# Side-chain chemistry at a nanobody interface with a DUF433 protein

A mostly helical surface that mixes exposed aromatic and aliphatic side chains with charged ones poses a double problem: a binder must cover the nonpolar patches without stranding the charges. Here that surface belongs to a DUF433 domain-containing protein from Nostocales. Every structure and binding outcome below comes from computation rather than experiment.

Target sequence: MATATNIGTLVTCSPDINNGRPVITGTKTSVSRVVVLYKQGANAEEIARRISHLNLAQVYAALAYYHVNRHQIETELAQAEAEYWNLAELHSQKDKNTDE

Starting nanobody, numbered sequentially rather than by an antibody scheme: QVQLQESGGGLVQAGGSLRLSCAASGRTSGLKVMGWFRKAPGKEREFVAAINWKGDKTYYADSVKGRFAFSRDNAKNTVYLQMNSLKPEDTAVYYCVAAYYAFTLLSDYDDVAYWGQGTQVTVSS

Co-folded model of the target and the binder:
């Protein structure tokens, strides 16, 4: 008679989903997105209001995952930042060099 | 904790120029990027331009590339958007933004950390 949810099932980390980056199970929302809002000063209740398809348990699960896997998530954030500026540079260089 | 003060909006004829300014104050340490978005009536909010905190990397939306130039005055924590060859389609409220991660400017606008109050730019034909 076990109806309790295993909290670990609230986050999915699979090679086939989000390039292996952790997501909240059953959603497209990454743990990293929750972490960005948290690091900007939002608490879990504010995050759940902003990402309205998440409940509070899902938000806390993502934050718990971050605190256990801090290096992994910080690396993902740094990579996303670098990717942004790489795309910006390619976009600028393409326009300067193209007669296409 | 961070306040963004825009200025420089107004009414201008098509083909004219305006320079928008945005001064950042408060606890600005840790910010990595400043940018501009715009919102025209009946249209979705649109990315315009971004500049990194150092001021040496910029990114422009295709609709403004070649006409707008973004720069930063590091001494004053102020950014400038020089808008040239203005078109009626550029009419919008322009919002200064600041963020801890530049990627938040492209993915989900709700994740951007700070927004200014907006300044109206009206381009008449």
């Amino acid at each position: 008679m076990a109806t309790a949810t295993n909290i670990g099932t609230l986050v999915t980390c699979s090679p086939d989903i989000n390039n292996g980056r952790p997501v909240i199970t059953g959603t497209k929302t990454s743990v990293s997105r929750v972490v960005v809002l948290y690091k900007q000063g939002a608490n879990a209740e504010e995050i759940a209001r902003r990402i309205s398809h998440l409940n509070l348990a899902q938000v806390y699960a993502a934050l718990a995952y971050y605190h256990v896997n801090r290096h992994q998530i910080e690396t993902e954030l740094a990579q996303a930042e670098a990717e942004y500026w790489n795309l910006a540079e390619l976009h600028s260089q393409k326009d300067k060099n193209t007669d296409e | 904790q961070v306040q963004l003060q825009e200025s420089g909006g107004g009414l201008v004829q098509a083909g004219g120029s305006l320079r928008l300014s945005c001064a950042a104050s408060g606890r600005t340490s840790g910010l990595k990027v400043m940018g501009w978005f715009r919102k025209a009536p009946g249209k979705e909010r649109e990315f315009v331009a971004a500049i990194n905190w150092k001021g040496d990397k910029t990114y422009y939306a295709d609709s403004v590339k070649g006409r707008f130039a973004f720069s930063r005055d590091n001494a004053k924590n102020t950014v400038y958007l020089q808008m040239n060859s203005l078109k009626p389609e550029d009419t919008a409220v322009y919002y200064c933004v600041a963020a801890y991660y530049a990627f938040t400017l492209l993915s989900d606008y709700d994740d951007v950390a700070y927004w200014g109050q907006g300044t109206q730019v009206t381009v008449s034909s």

Each trial edits the nanobody and is compared with the parent sequence, the best design up to that point.

## CDR2 and the flanks of CDR3

Trial 1 combines N52D in CDR2 with S107T and D108N in CDR3, and is predicted to destabilize binding strongly. Asp52 lies against target Trp85 as asparagine did, position 107 makes no lasting contact, and position 108 still only grazes target Arg33. These contacts leave the loss unexplained.

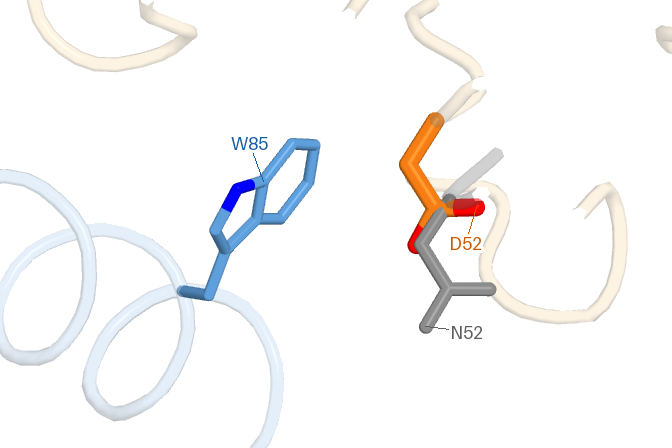
N52D beside target Trp85, with the old side chain gray, the new one orange and target residues blue. Only one of the repeated predictions is pictured each time, with dashes for its possible hydrogen bonds; the discussion ignores those that don't recur across predictions.

Trial 2 pairs W53L in CDR2 with V112I in CDR3, and computed affinity is on par with the parent sequence. Position 53 stays off the interface. Unlike valine, Ile112 reaches target Arg33 and Leu37 and bonds through its backbone to Gln40, yet the added contact brings no net gain.

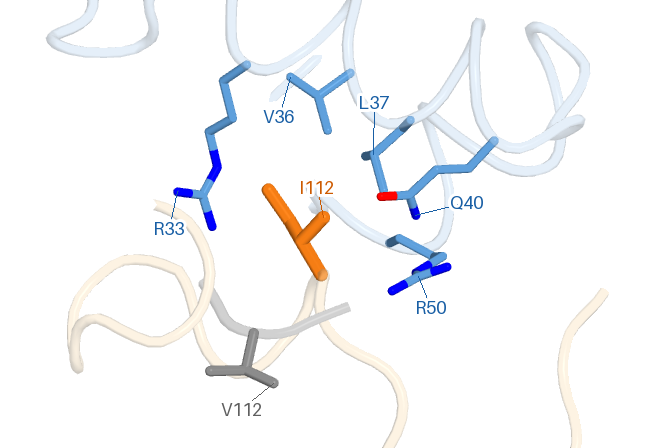
V112I near target Arg33, Leu37 and Gln40, with the old binder laid onto the new pose.

Trial 3, K57R in CDR2 with Y114A in CDR3, wins on predicted affinity, and both edits are carried forward. Arg57 keeps lysine's contact with target Trp85, whose ring may suit a flat guanidinium group. Position 114 engages nothing before or after, while binder Tyr100 gains a backbone hydrogen bond to target Gln40. Either edit could be responsible.

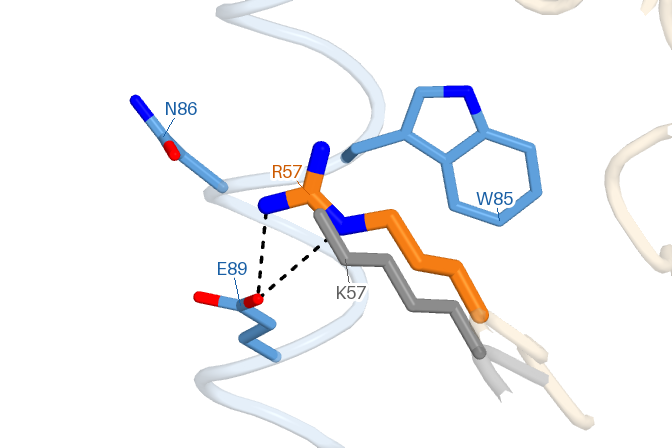
K57R near target Trp85, Asn86 and Glu89.

## Position 52 and its CDR3 companions

Trial 4, N52D with Y109P, is predicted to be neutral for binding. Position 52 stays against target Trp85, and proline gives up the tyrosine's contact with target Arg33, which therefore seems dispensable.

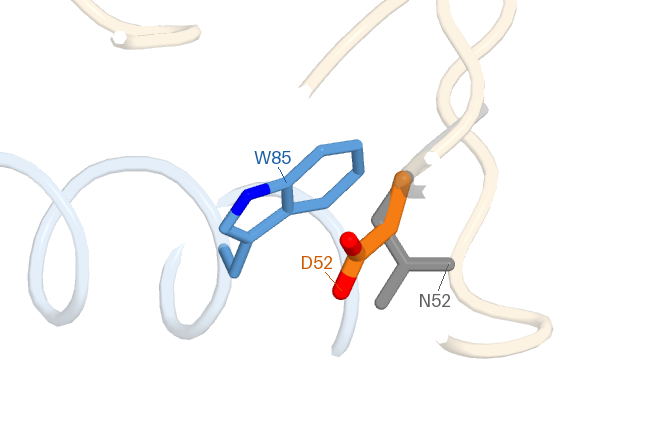
N52D beside target Trp85.

Trial 5 joins N52D to T104L, and modelled affinity declines. Asp52 still meets target Trp85, and Leu104 rests on target Val36, which threonine only brushed. However, binder Phe103 loses Val36 and binder Val33 loses Trp85, so the leucine may displace more than it adds.

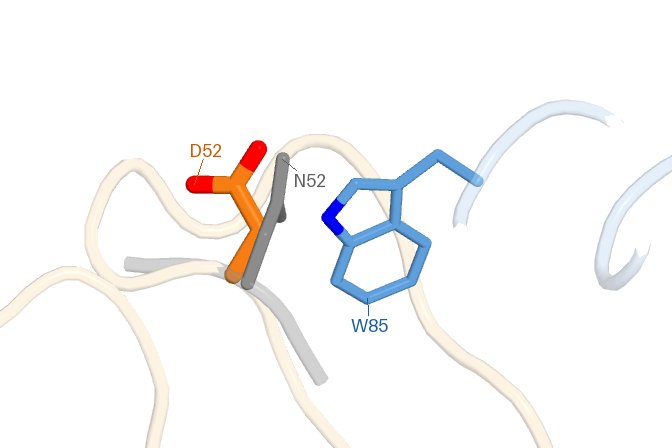
N52D next to target Trp85.

Trial 6, N52M with L105I, loses heavily on predicted affinity. Met52 extends from target Trp85 to Tyr84, while Ile105 loses leucine's faint contact with Tyr84. Binder Tyr100 and Tyr101 both let go of target Lys39, suggesting a shift of CDR3 that new contacts elsewhere cannot offset.

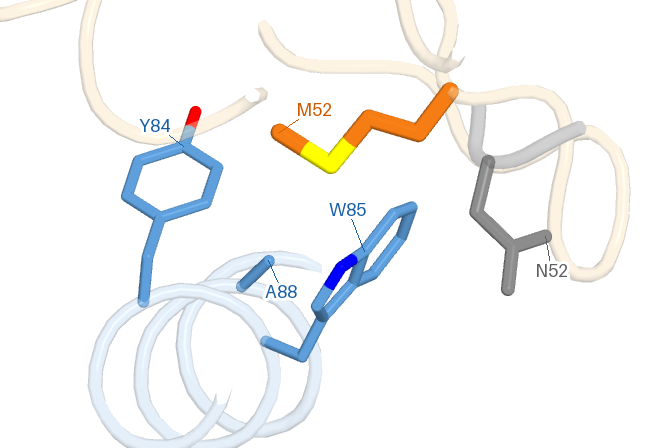
N52M near target Tyr84, Trp85 and Ala88.

Trial 7, N52V with Y100K, is predicted to be strongly destabilizing. The variant cannot be placed reliably, so its contacts are unknown. Asn52 lay against target Trp85 and Tyr100 against target Lys39 and Gln40, where a second lysine might meet charge repulsion.

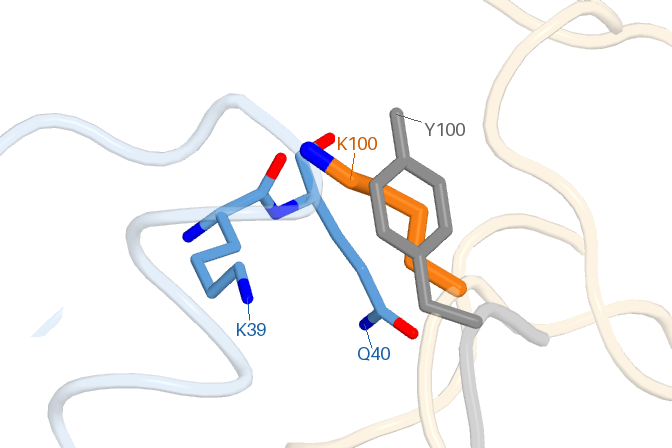
Y100K near target Lys39 and Gln40, with the variant laid onto the earlier design's pose.

Trial 8 couples N52D with L106S, and computed affinity improves, so both are retained. Asp52 keeps target Trp85, while Ser106 only skims the target Tyr84 that leucine leaned on. Contacts do not explain the gain. Since N52D has accompanied losses, a tie and a gain, its companion edits probably matter considerably.

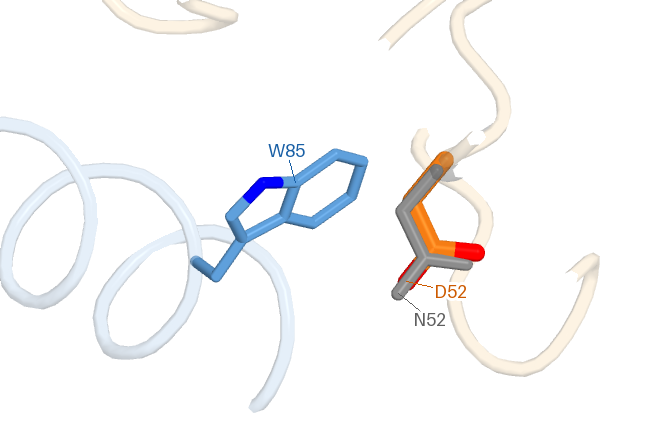
N52D against target Trp85.

## The CDR3 core

Trial 9 brings Y100L, D108N and Y109P, and beats the parent sequence on predicted affinity. All three are kept. Leu100 preserves tyrosine's contacts with target Lys39 and Gln40, including the backbone bond, so a ring appears unnecessary there. Asn108 comes onto target Arg33 as Pro109 leaves it, and binder Val112 gains a backbone bond to target Arg50. The credit cannot be divided.

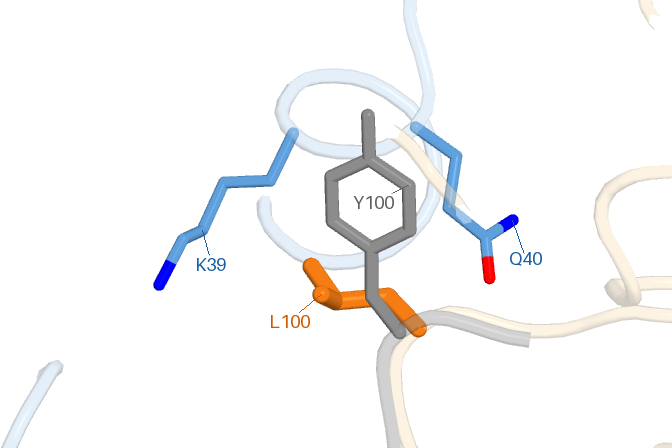
Y100L beside target Lys39 and Gln40.

Trial 10, Y101W with F103V, is expected to destabilize binding severely. Trp101 still covers target Val36, Leu77 and Glu81 but lacks tyrosine's hydrogen bond to Lys39. Val103 keeps Ala80 and the backbone bond to Glu81, yet falls short of Val36, Leu77 and Tyr84, probably leaving this nonpolar patch underfilled. The binder's backbone bonds to target Arg50 also disappear.

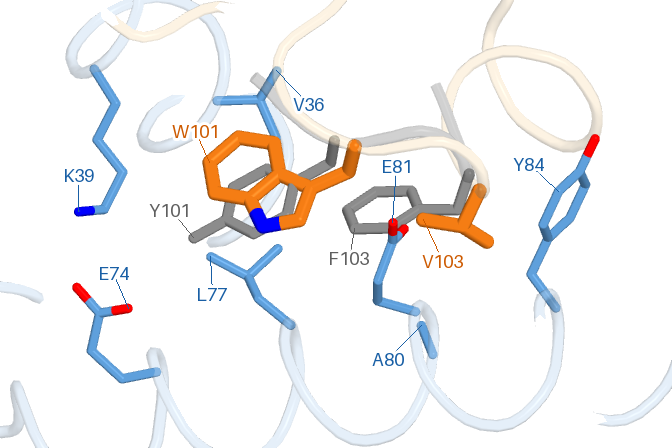
Y101W and F103V among target Val36, Lys39, Leu77, Ala80, Glu81 and Tyr84.

Trial 11 combines V33L in CDR1 with Y101F and F103L, and modelled affinity falls sharply. No trustworthy pose emerges. The edits enlarge a residue that scarcely reached target Glu81 and Trp85, remove the hydroxyl available to target Lys39, and take away the ring spanning target Val36 to Tyr84. Any of these could contribute.

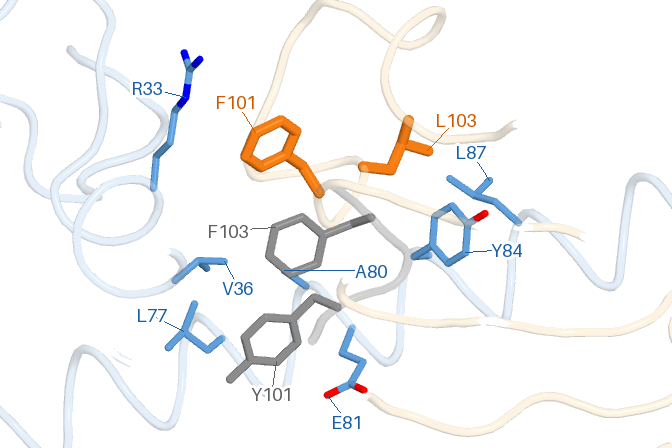
F103L and Y101F near target Val36, Leu77, Ala80, Glu81 and Tyr84.

## The arginine side of the site and its neighbours

Trial 12, R57W with D111Q, loses badly on predicted affinity. Trp57 keeps target Trp85 and adds Glu89, though without a positive charge to offer it. Gln111 retains the backbone bond to target Gln40 but forfeits aspartate's contact with Leu37 and its salt bridge to Arg33. The lost charge pair is a plausible cause.

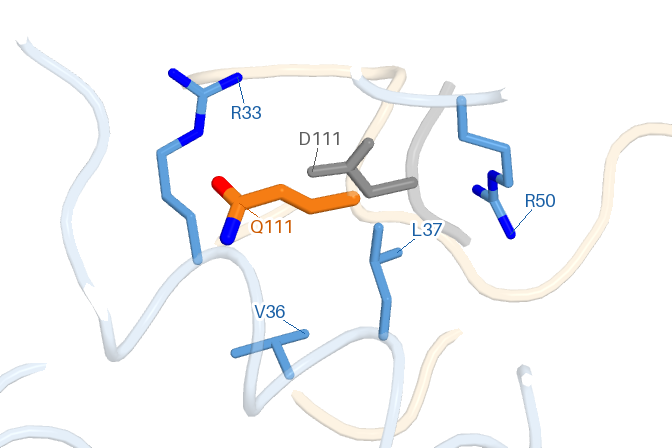
D111Q near target Arg33, Val36, Leu37 and Arg50.

Trial 13, Y101E with D111Y, is predicted to be highly destabilizing. The model finds no dependable placement. Glutamate would replace a ring lying on target Val36 and Leu77 with a charge near Glu81, while Tyr111 could not form the salt bridge to target Arg33.

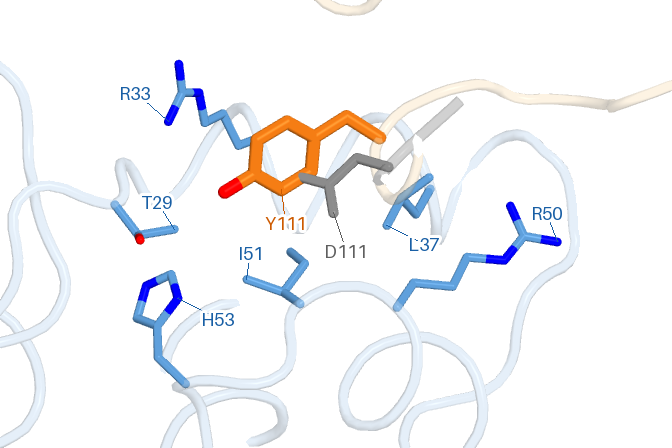
D111Y near target Arg33, Leu37 and Arg50.

Trial 14 pairs N108I with A113L, and computed affinity drops. Position 108 still meets target Arg33 and position 113 target Gln40, so the contacts reveal no cause. Larger nonpolar groups may simply suit these polar partners poorly.

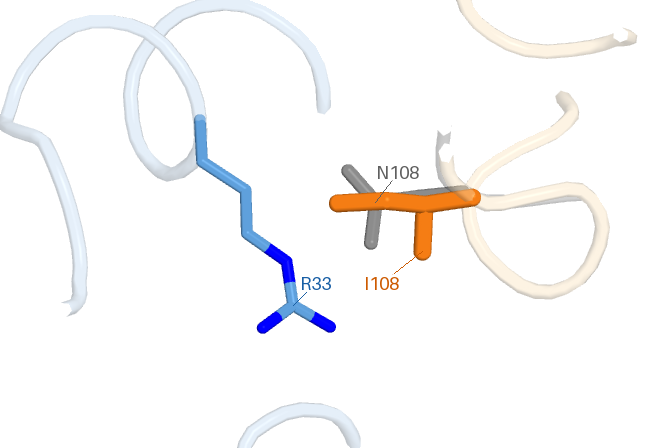
N108I beside target Arg33.

## Aromatic positions in CDR2 and CDR3

Trial 15, Y59V in CDR2 with F103L and A113L, loses to the parent sequence on predicted affinity. Val59 holds target Tyr84 and Ala88 but no longer reaches His91. Leu103 keeps only the backbone bond to target Glu81, shedding phenylalanine's packing, while position 113 stays on target Gln40. Reduced aromatic coverage is a likely explanation.

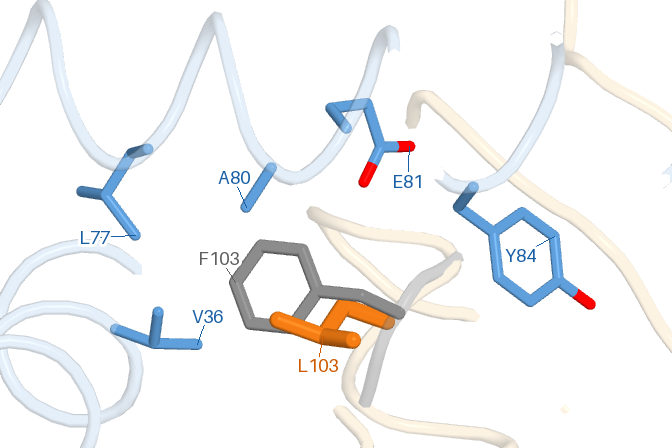
F103L near target Val36, Leu77, Ala80, Glu81 and Tyr84.

Trial 16 combines A99G, L100Y and V112I, and is predicted to destabilize binding. Gly99 loses a faint contact with target Gln40. Tyr100 touches Gln40 without leucine's backbone bond or its contact with target Lys39, and Ile112 loses the backbone bond to target Arg50. Binder Phe103 also leaves target Tyr84, suggesting that the whole loop has shifted.

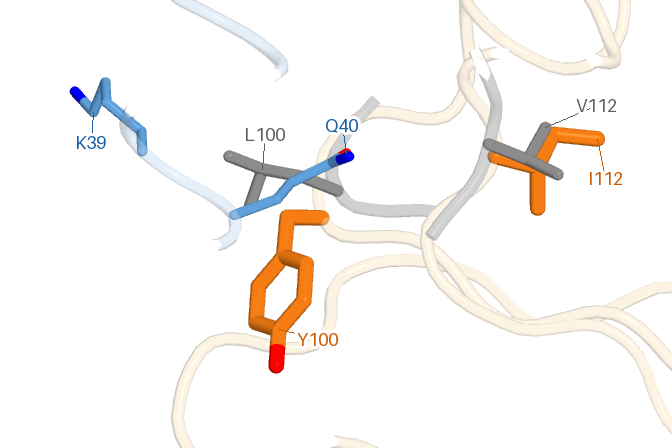
L100Y and V112I near target Lys39 and Gln40.

## The resulting interface

The best design is that of trial 9, carrying N52D, K57R, Y100L, L106S, D108N, Y109P and Y114A. Its interface is modelled with confidence, and its predicted binding is far better than that of the starting nanobody.

Final sequence: QVQLQESGGGLVQAGGSLRLSCAASGRTSGLKVMGWFRKAPGKEREFVAAIDWKGDRTYYADSVKGRFAFSRDNAKNTVYLQMNSLKPEDTAVYYCVAALYAFTLSSNPDDVAAWGQGTQVTVSS

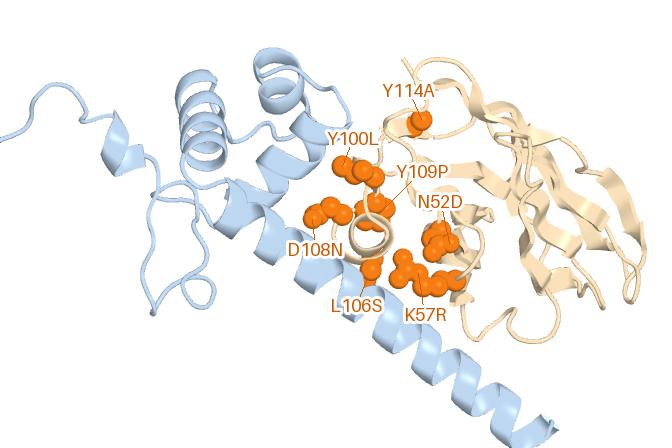
The final complex, with the target pale blue, the binder pale orange and side chains that differ from the start as orange spheres.

The predictions favor an aromatic core with polar anchors around it, although no edit was tested alone. Binder Tyr101 and Phe103 cover target Val36 and Leu77, with the tyrosine bonding to Lys39 and the phenylalanine reaching Ala80 and Tyr84. Binder Asp111 supplies a negative charge for target Arg33, while the CDR3 backbone bonds to target Glu81, Gln40 and Arg50. Binder Asp52, Arg57 and Ala102 lie against target Trp85, Tyr59 reaches His91, and framework Lys65 pairs with target Asp95.

Leucine suffices at binder position 100, and small residues serve at 106 and 113. The predictions argue against replacing the rings at 59, 101 and 103, removing the charge at 111, placing lysine at 100, or installing larger nonpolar side chains at 52, 104, 108 and 113.